Target, an anti-sigma factor antagonist from Verrucomicrobiota (possibly one domain of it): MKIEHDGTNLRVSEIGELNAVNASQFRDEVRAAMPRTPTSIEIDLTDTKFVDSSGLGALFALYKAANHSRDGVTLRLLNPRPPIQQLFELTQLHQLYEIARR

Starting binder, a 119-residue nanobody: QVQLQESGGGLVQAGGSLRLSCAASGIIFNAAAMAWYRQTPGKQRERIAIIIGPEFTLYVDSVKGRFTISRDDAKNTMYLQMNSLIPEDTAVYYCNLIQGTPRDPEEFWGRGTQVTVSS

Here is the predicted structure of the unmutated complex.
């Protein structure tokens, strides 16, 4: 997992899986790296092969954390593979995060 | 294989409370999320509450503070506690379960239970 800043923009990449083994660490590391007033948080899922209930829960928890101060923040999920995008659509996570290709 | 059975619906006066239950049976590989939806005639189903894992919950604004979703994993049962009901809450309520499989997620629906709130 790689975490990069560009000012108040955060990009997380090189995520192989989001599952019960790593979901808590993913959440805690991204939360710890978050600027105090983030402008955007982009989760790059290009390399992501699998997301289970724990991984999905971590993405929902990150949404709550980013909106805790009630400041506007852009949240994006980049390049999800089709089964993972279907999971986001079925759970309506796509209404909380923008799903995009880059 | 997975079957969902709602219970607890009915007629209630405005200001009253109801508790809905959704019992899940069958093979549940990875219960990624469970949710309550509702539908009034002529409108699409609306998700009103979702629970992911033991404690992550989200609600739509129209029910926030009045409704509480919970789950009992030992019983494979989800609940919706509905307080301070208003006539606008009148709808068919559906439970929804999404599970992960090794290949693709699967979605299951209950048959629905009617809730009617009279003034």
């Amino acid at each position: 997992m790689k975490i990069e800043h560009d000012g108040t923009n955060l990009r997380v990449s090189e995520i192989g899986e989001l599952n019960a083994v790593n979901a808590s660490q993913f959440r805690d590391e991204v939360r710890a790296a978050m600027p105090r007033t983030p402008t955007s948080i982009e989760i790059d899922l290009t390399d992501t092969k699998f997301v289970d209930s724990s991984g999905l829960g971590a993405l929902f928890a990150l949404y709550k954390a980013a909106n805790h101060s009630r400041d506007g923040v852009t949240l994006r999920l980049l390049n999800p593979r089709p089964p993972i995008q279907q999971l986001f659509e079925l759970t309506q996570l796509h209404q909380l995060y923008e799903i995009a290709r880059r | 294989q997975v079957q969902l059975q709602e219970s607890g619906g009915g007629l209630v006066q405005a200001g009253g409370s109801l508790r809905l239950s959704c019992a899940a049976s069958g093979i549940i590989f990875n219960a990624a999320a469970m949710a309550w939806y509702r539908q009034t005639p002529g409108k699409q189903r609306e998700r009103i509450a979702i629970i992911i894992g033991p404690e992550f919950t989200l609600y739509v604004d129209s029910v926030k503070g009045r409704f509480t979703i919970s789950r009992d994993d030992a019983k494979n049962t989800m609940y919706l506690q509905m307080n301070s009901l208003i006539p606008e809450d009148t709808a068919v309520y559906y439970c929804n379960l999404i599970q992960g499989t090794p290949r693709d997620p699967e979605e299951f629906w209950g048959r629905g239970t009617q809730v009617t709130v009279s003034s």

The site on the target combines helical residues (S53, S54, L56, G57, F60, A61, K64, P83, Q86, L87, L90, T91, L96) with loop residues (K49, F50, V51, D52, Q92). Numbering is sequential along each chain, not an antibody scheme. All structures and outcomes here are predictions, and real binding may differ.

In the starting design, the first baseline, CDR2 covers the target's L56, G57, F60, A61 and K64, while CDR3 lies across Q86, L87, L90 and T91. The binder's framework residues Y37 and R47 hydrogen-bond to target Q92 and the T91 backbone, respectively.

A32L/I52S is disfavored by the calculation. In the baseline, A32 of CDR1 grazes target S53, L56 and L87, and I52 of CDR2 rests against target L56 and F60. The variant cannot be placed reliably, so its contacts are unknown. A polar serine may suit that hydrophobic patch poorly, but the two mutations are confounded.

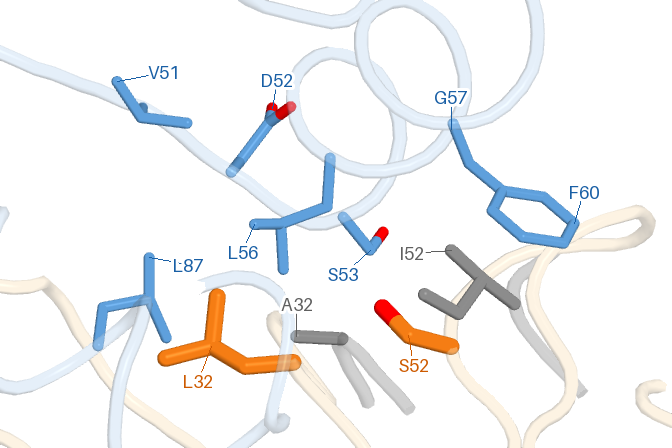
A32L/I52S near target S53, L56, F60 and L87, with old side chains gray, new ones orange and target residues blue. Throughout, dashed lines are the polar contacts of just the one model drawn; the text follows the consensus of the predictions, so the two can differ.

A31G is a large predicted loss. A31 in CDR1 only brushes target S53, yet with glycine the model finds no dependable binding mode. So light a contact does not explain the result; added loop flexibility is one possibility.

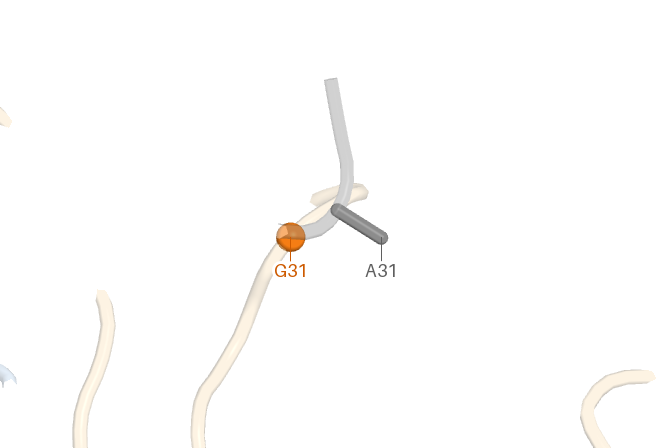
A31G, with no target residue close enough to be drawn.

A32L alone is computed to be neutral. Leucine turns alanine's glancing contacts into firmer ones with target S53 and L87, without benefit, so A32 stays. This points to I52S as the likely liability in the earlier pair.

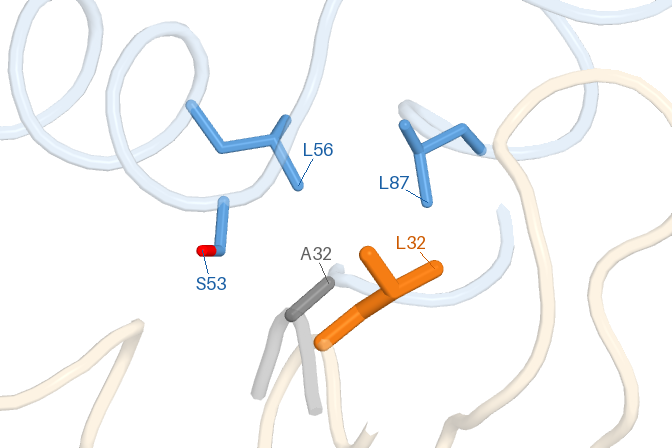
A32L beside target S53, L56 and L87.

A32V/P105Q performs about as well as the baseline in silico. V32 settles against target S53. In CDR3, glutamine keeps proline's contacts with target L87 and L90 but lets go of Q86. Both positions seem tolerant, and neither mutation is kept.

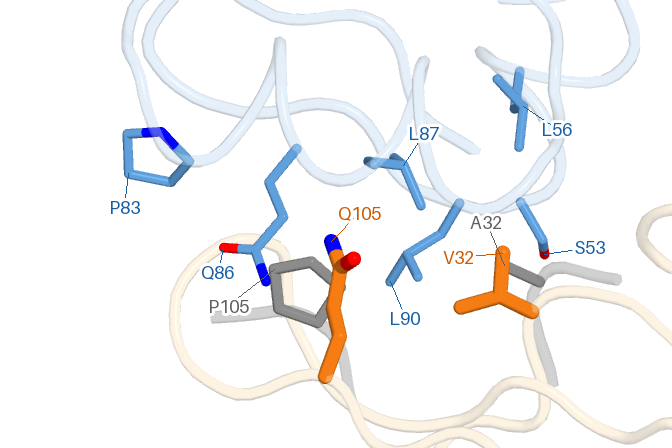
A32V/P105Q with target S53, Q86, L87 and L90.

G100S is favored by the calculation and becomes the baseline. G100 in CDR3 has no consistent target contact, whereas serine sits against target F50 and hydrogen-bonds to the V51 backbone. Binder P105 also reaches target P83. A short hydroxyl side chain plausibly anchors CDR3 by pairing with an exposed backbone group on the target loop.

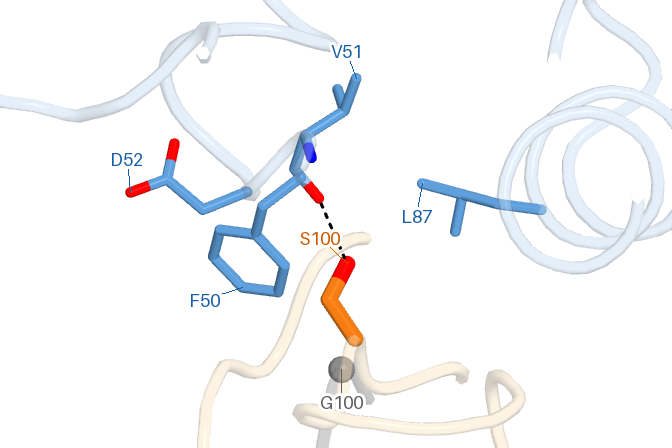
G100S beside target F50, V51, D52 and L87.

D104G leaves the prediction essentially unchanged and is not kept. In CDR3, aspartate skims target P83 and Q86, and glycine only P83. Elsewhere, binder R47 shifts its hydrogen bond from the backbone of target T91 to that of L90. Binder I50 and P102 gain contact with target T91 and F50, while binder L58 and I98 lose F60 and T91. These exchanges may cancel.

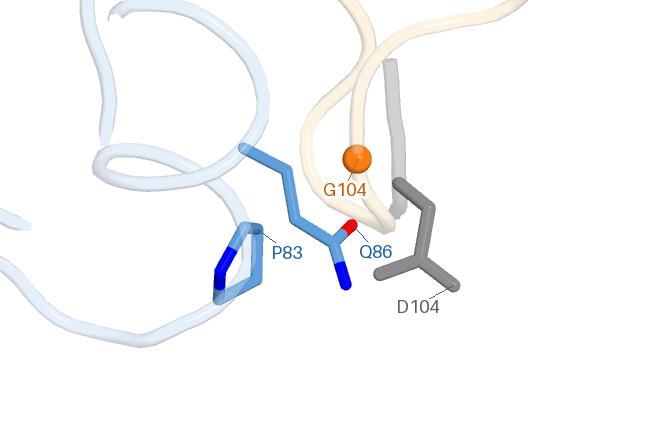
D104G near target P83 and Q86.

P105A/E106F, both in CDR3, is a predicted gain and is carried forward. Alanine keeps target Q86 and L87 but gives up proline's contacts with P83 and L90. F106 lightly meets target L90, where glutamate had no steady partner. Binder I52 gains target S53 as A32 loses it, and binder P102 comes against target F50. Removing a charge near a leucine could help, as could relaxing the loop, but neither mutation is tested alone.

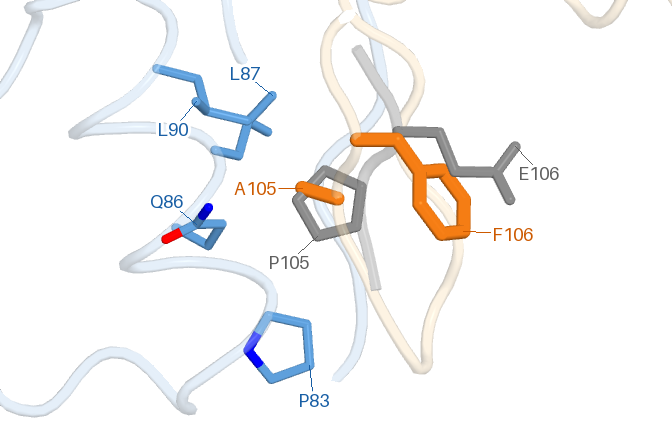
P105A/E106F with target P83, Q86, L87 and L90.

I52E/R103E is a much poorer predicted binder. E52 still lies against target L56 and F60 but loses isoleucine's contacts with S53 and G57. Position 103 in CDR3 only grazes target P83 with either residue. Burying a carboxylate against hydrophobic side chains is a likely cost, although the charge reversal at 103 may contribute.

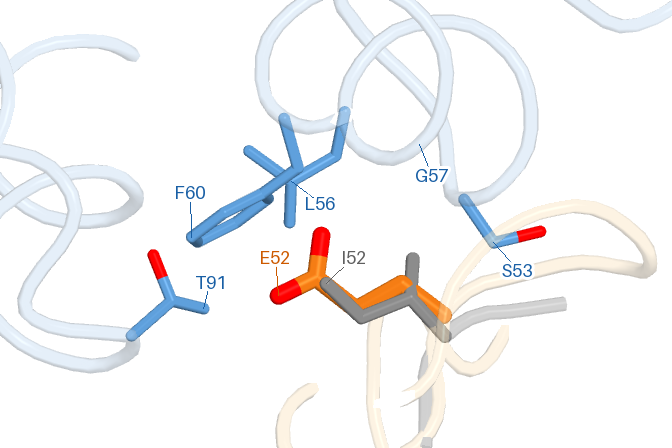
I52E facing target S53, L56, G57 and F60.

A31R/L58Y underperforms in silico. Arginine, like alanine, makes only marginal contact with target S53. In CDR2, L58 leans on target F60, but tyrosine finds no lasting partner. Losing that hydrophobic contact is the more visible explanation, though A31R cannot be cleared.

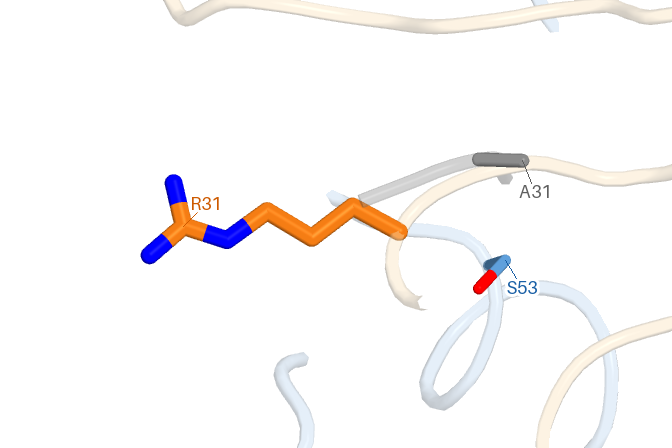
A31R near target S53, with the old binder laid onto the new pose.

I52V is neither favored nor disfavored. Valine keeps target L56, G57 and F60 and drops only S53, suggesting that a smaller nonpolar side chain suffices here. The baseline retains I52.

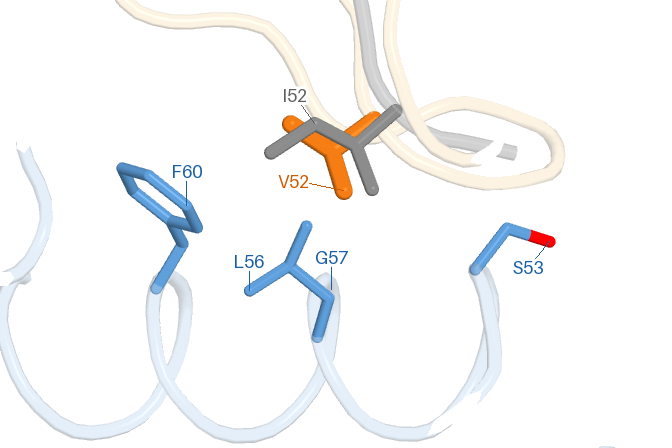
I52V against target S53, L56, G57 and F60.

T101I/P102Y is computed to be strongly unfavorable. In CDR3, T101 brushes target F50 and P83, while isoleucine holds no steady contact. P102 sits snugly against target F50, which tyrosine only skims, and binder A105 loses target Q86. The larger residues thus engage less, perhaps because the loop changes shape without its proline.

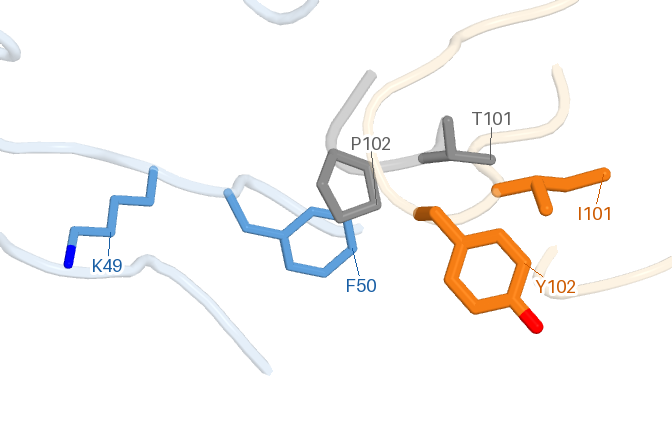
T101I/P102Y near target K49 and F50.

G53S/S100R is heavily disfavored by the calculation. In the baseline, binder G53 in CDR2 lies just within reach of target S53, and binder S100 rests against target L87. The variant has no trustworthy pose to compare. Either mutation could crowd the interface, since both add bulk close to the target.

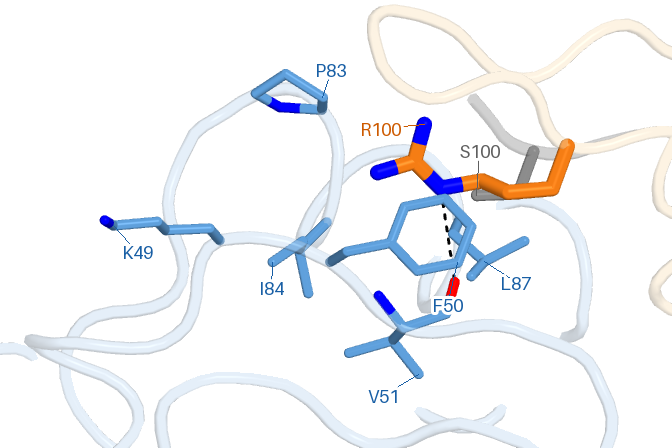
S100R among target F50, V51, P83 and L87.

I52A/F56V, both in CDR2, is a better predicted binder and becomes the baseline. A52 keeps target L56 and F60 while releasing S53 and G57. V56 contacts target G57 and A61, where phenylalanine lay against F60, A61 and K64. The backbones of binder A32 and A33 now hydrogen-bond to target S53, and binder I50 meets target F60. Smaller side chains may let the binder sit closer, though the credit belongs to the pair.

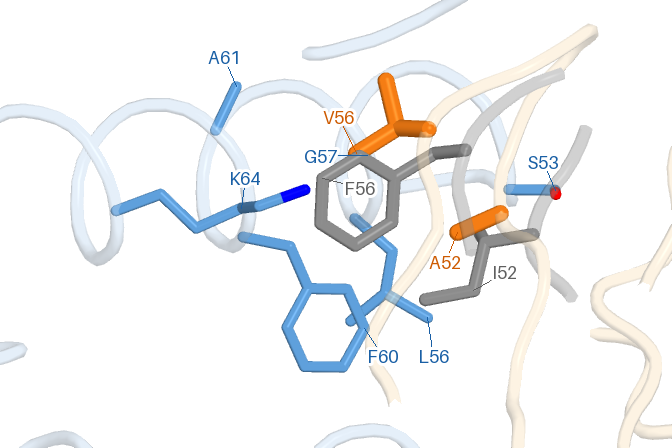
I52A/F56V along target S53, L56, G57, F60, A61 and K64.

G53K is a predicted loss. In this baseline, the backbone of binder G53 hydrogen-bonds to both the backbone and side chain of target S53. Lysine presses against that serine and keeps the side-chain bond but loses the backbone pairing. Binder A33 also loses its bond to target S53, and A52 its contact with target L56. There appears to be little room for a side chain here.

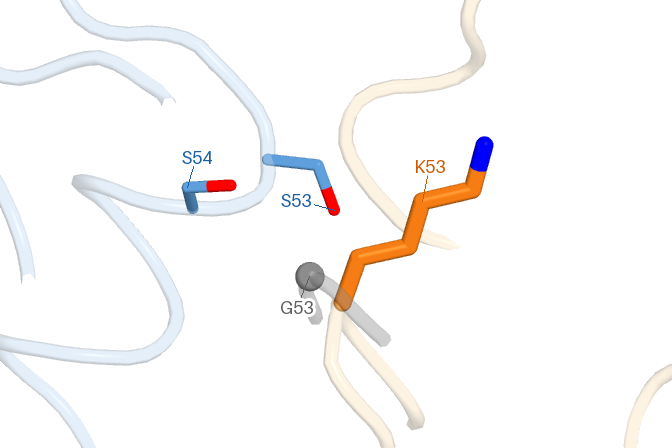
G53K beside target S53 and S54.

R103N/D104P is computed to be unfavorable. Both original residues merely graze target P83; N103 instead brushes target F50, and P104 brushes Q86. The clearer changes are remote: binder A32 and A33 lose their hydrogen bonds to target S53, and binder I50 loses target T91. An altered CDR3 may shift how the whole binder sits.

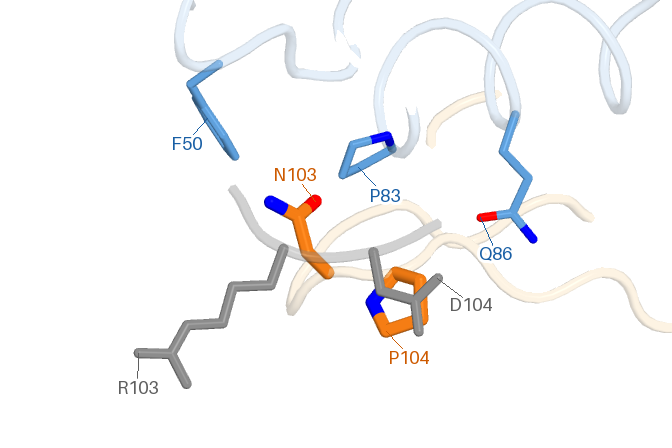
R103N/D104P near target F50, P83 and Q86.

S100Q/P102G falls short of the baseline in silico. Glutamine lies against target F50 and L87 but lacks serine's hydrogen bond to the V51 backbone. Glycine trades proline's close contact with target F50 for faint ones with F50 and P83. The missing bond and a looser loop are both plausible causes.

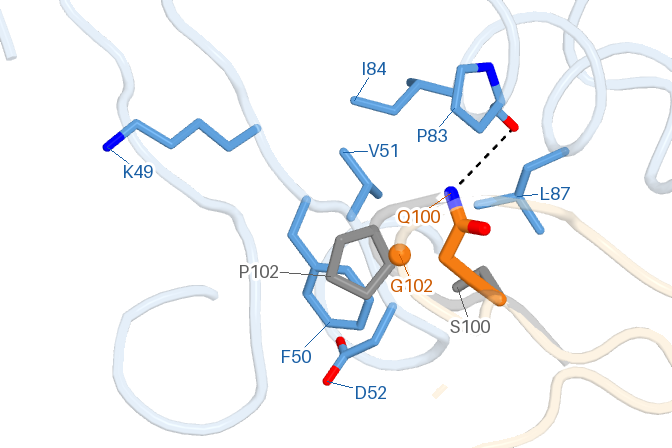
S100Q/P102G with target F50, V51, P83 and L87.

A52F is a poorer predicted binder. Phenylalanine adds target G57 and T91 to alanine's L56 and F60, and binder A31 gains a backbone hydrogen bond with target S53. However, binder I50, V56 and L58 lose target F60, A61 and K64, respectively. The ring seems to make its own contacts at the expense of the rest of CDR2.

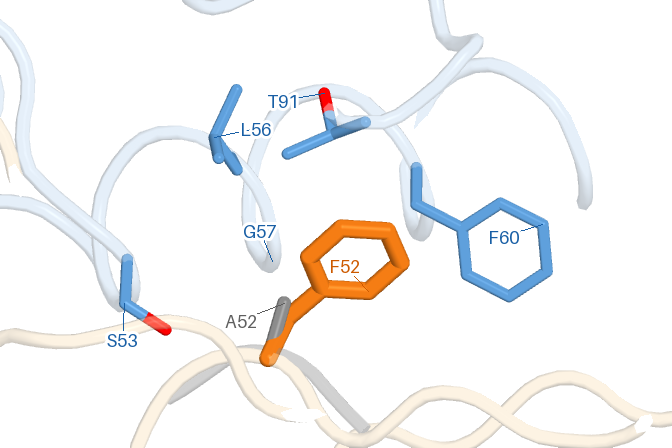
A52F against target S53, L56, G57, F60 and T91.

The best design overall carries I52A/F56V/G100S/P105A/E106F. It is a far better predicted binder than the start, with a confidently modelled interface.

Final sequence: QVQLQESGGGLVQAGGSLRLSCAASGIIFNAAAMAWYRQTPGKQRERIAIIAGPEVTLYVDSVKGRFTISRDDAKNTMYLQMNSLIPEDTAVYYCNLIQSTPRDAFEFWGRGTQVTVSS

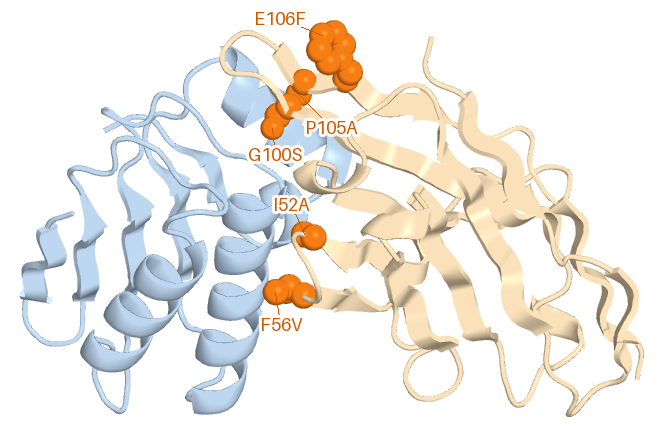
The final complex, with the target pale blue, the binder pale orange and side chains that differ from the start as orange spheres.

The predictions favor compact, nonpolar CDR2 side chains over the target's L56, G57, F60 and A61: A52 and V56, flanked by I50 and L58. This goes with a close approach to target S53, which hydrogen-bonds to the backbones of binder A32, A33 and G53. Glycine is the preferred residue among those tried at binder position 53.

In CDR3, the calculation favors a small hydrogen-bonding residue at 100, with serine reaching the target's V51 backbone, and retains P102 against target F50. Binder I98, A105 and E107 cover the target's Q86, L87, L90 and T91, with A105 favored in combination with F106. Hydrogen bonds from binder Y37, R47 and T57 to target Q92, T91 and K64 complete the interface, although those positions are never varied.

The clearest things to avoid, by prediction, are glycine at binder position 31, lysine at 53 and phenylalanine at 52. Polar or charged residues at 52, long side chains at 100, tyrosine at 58 and replacement of P102 also look unfavorable, though that evidence comes from paired mutations. On this target, the predictions reward a close fit with backbone hydrogen bonds more than added bulk.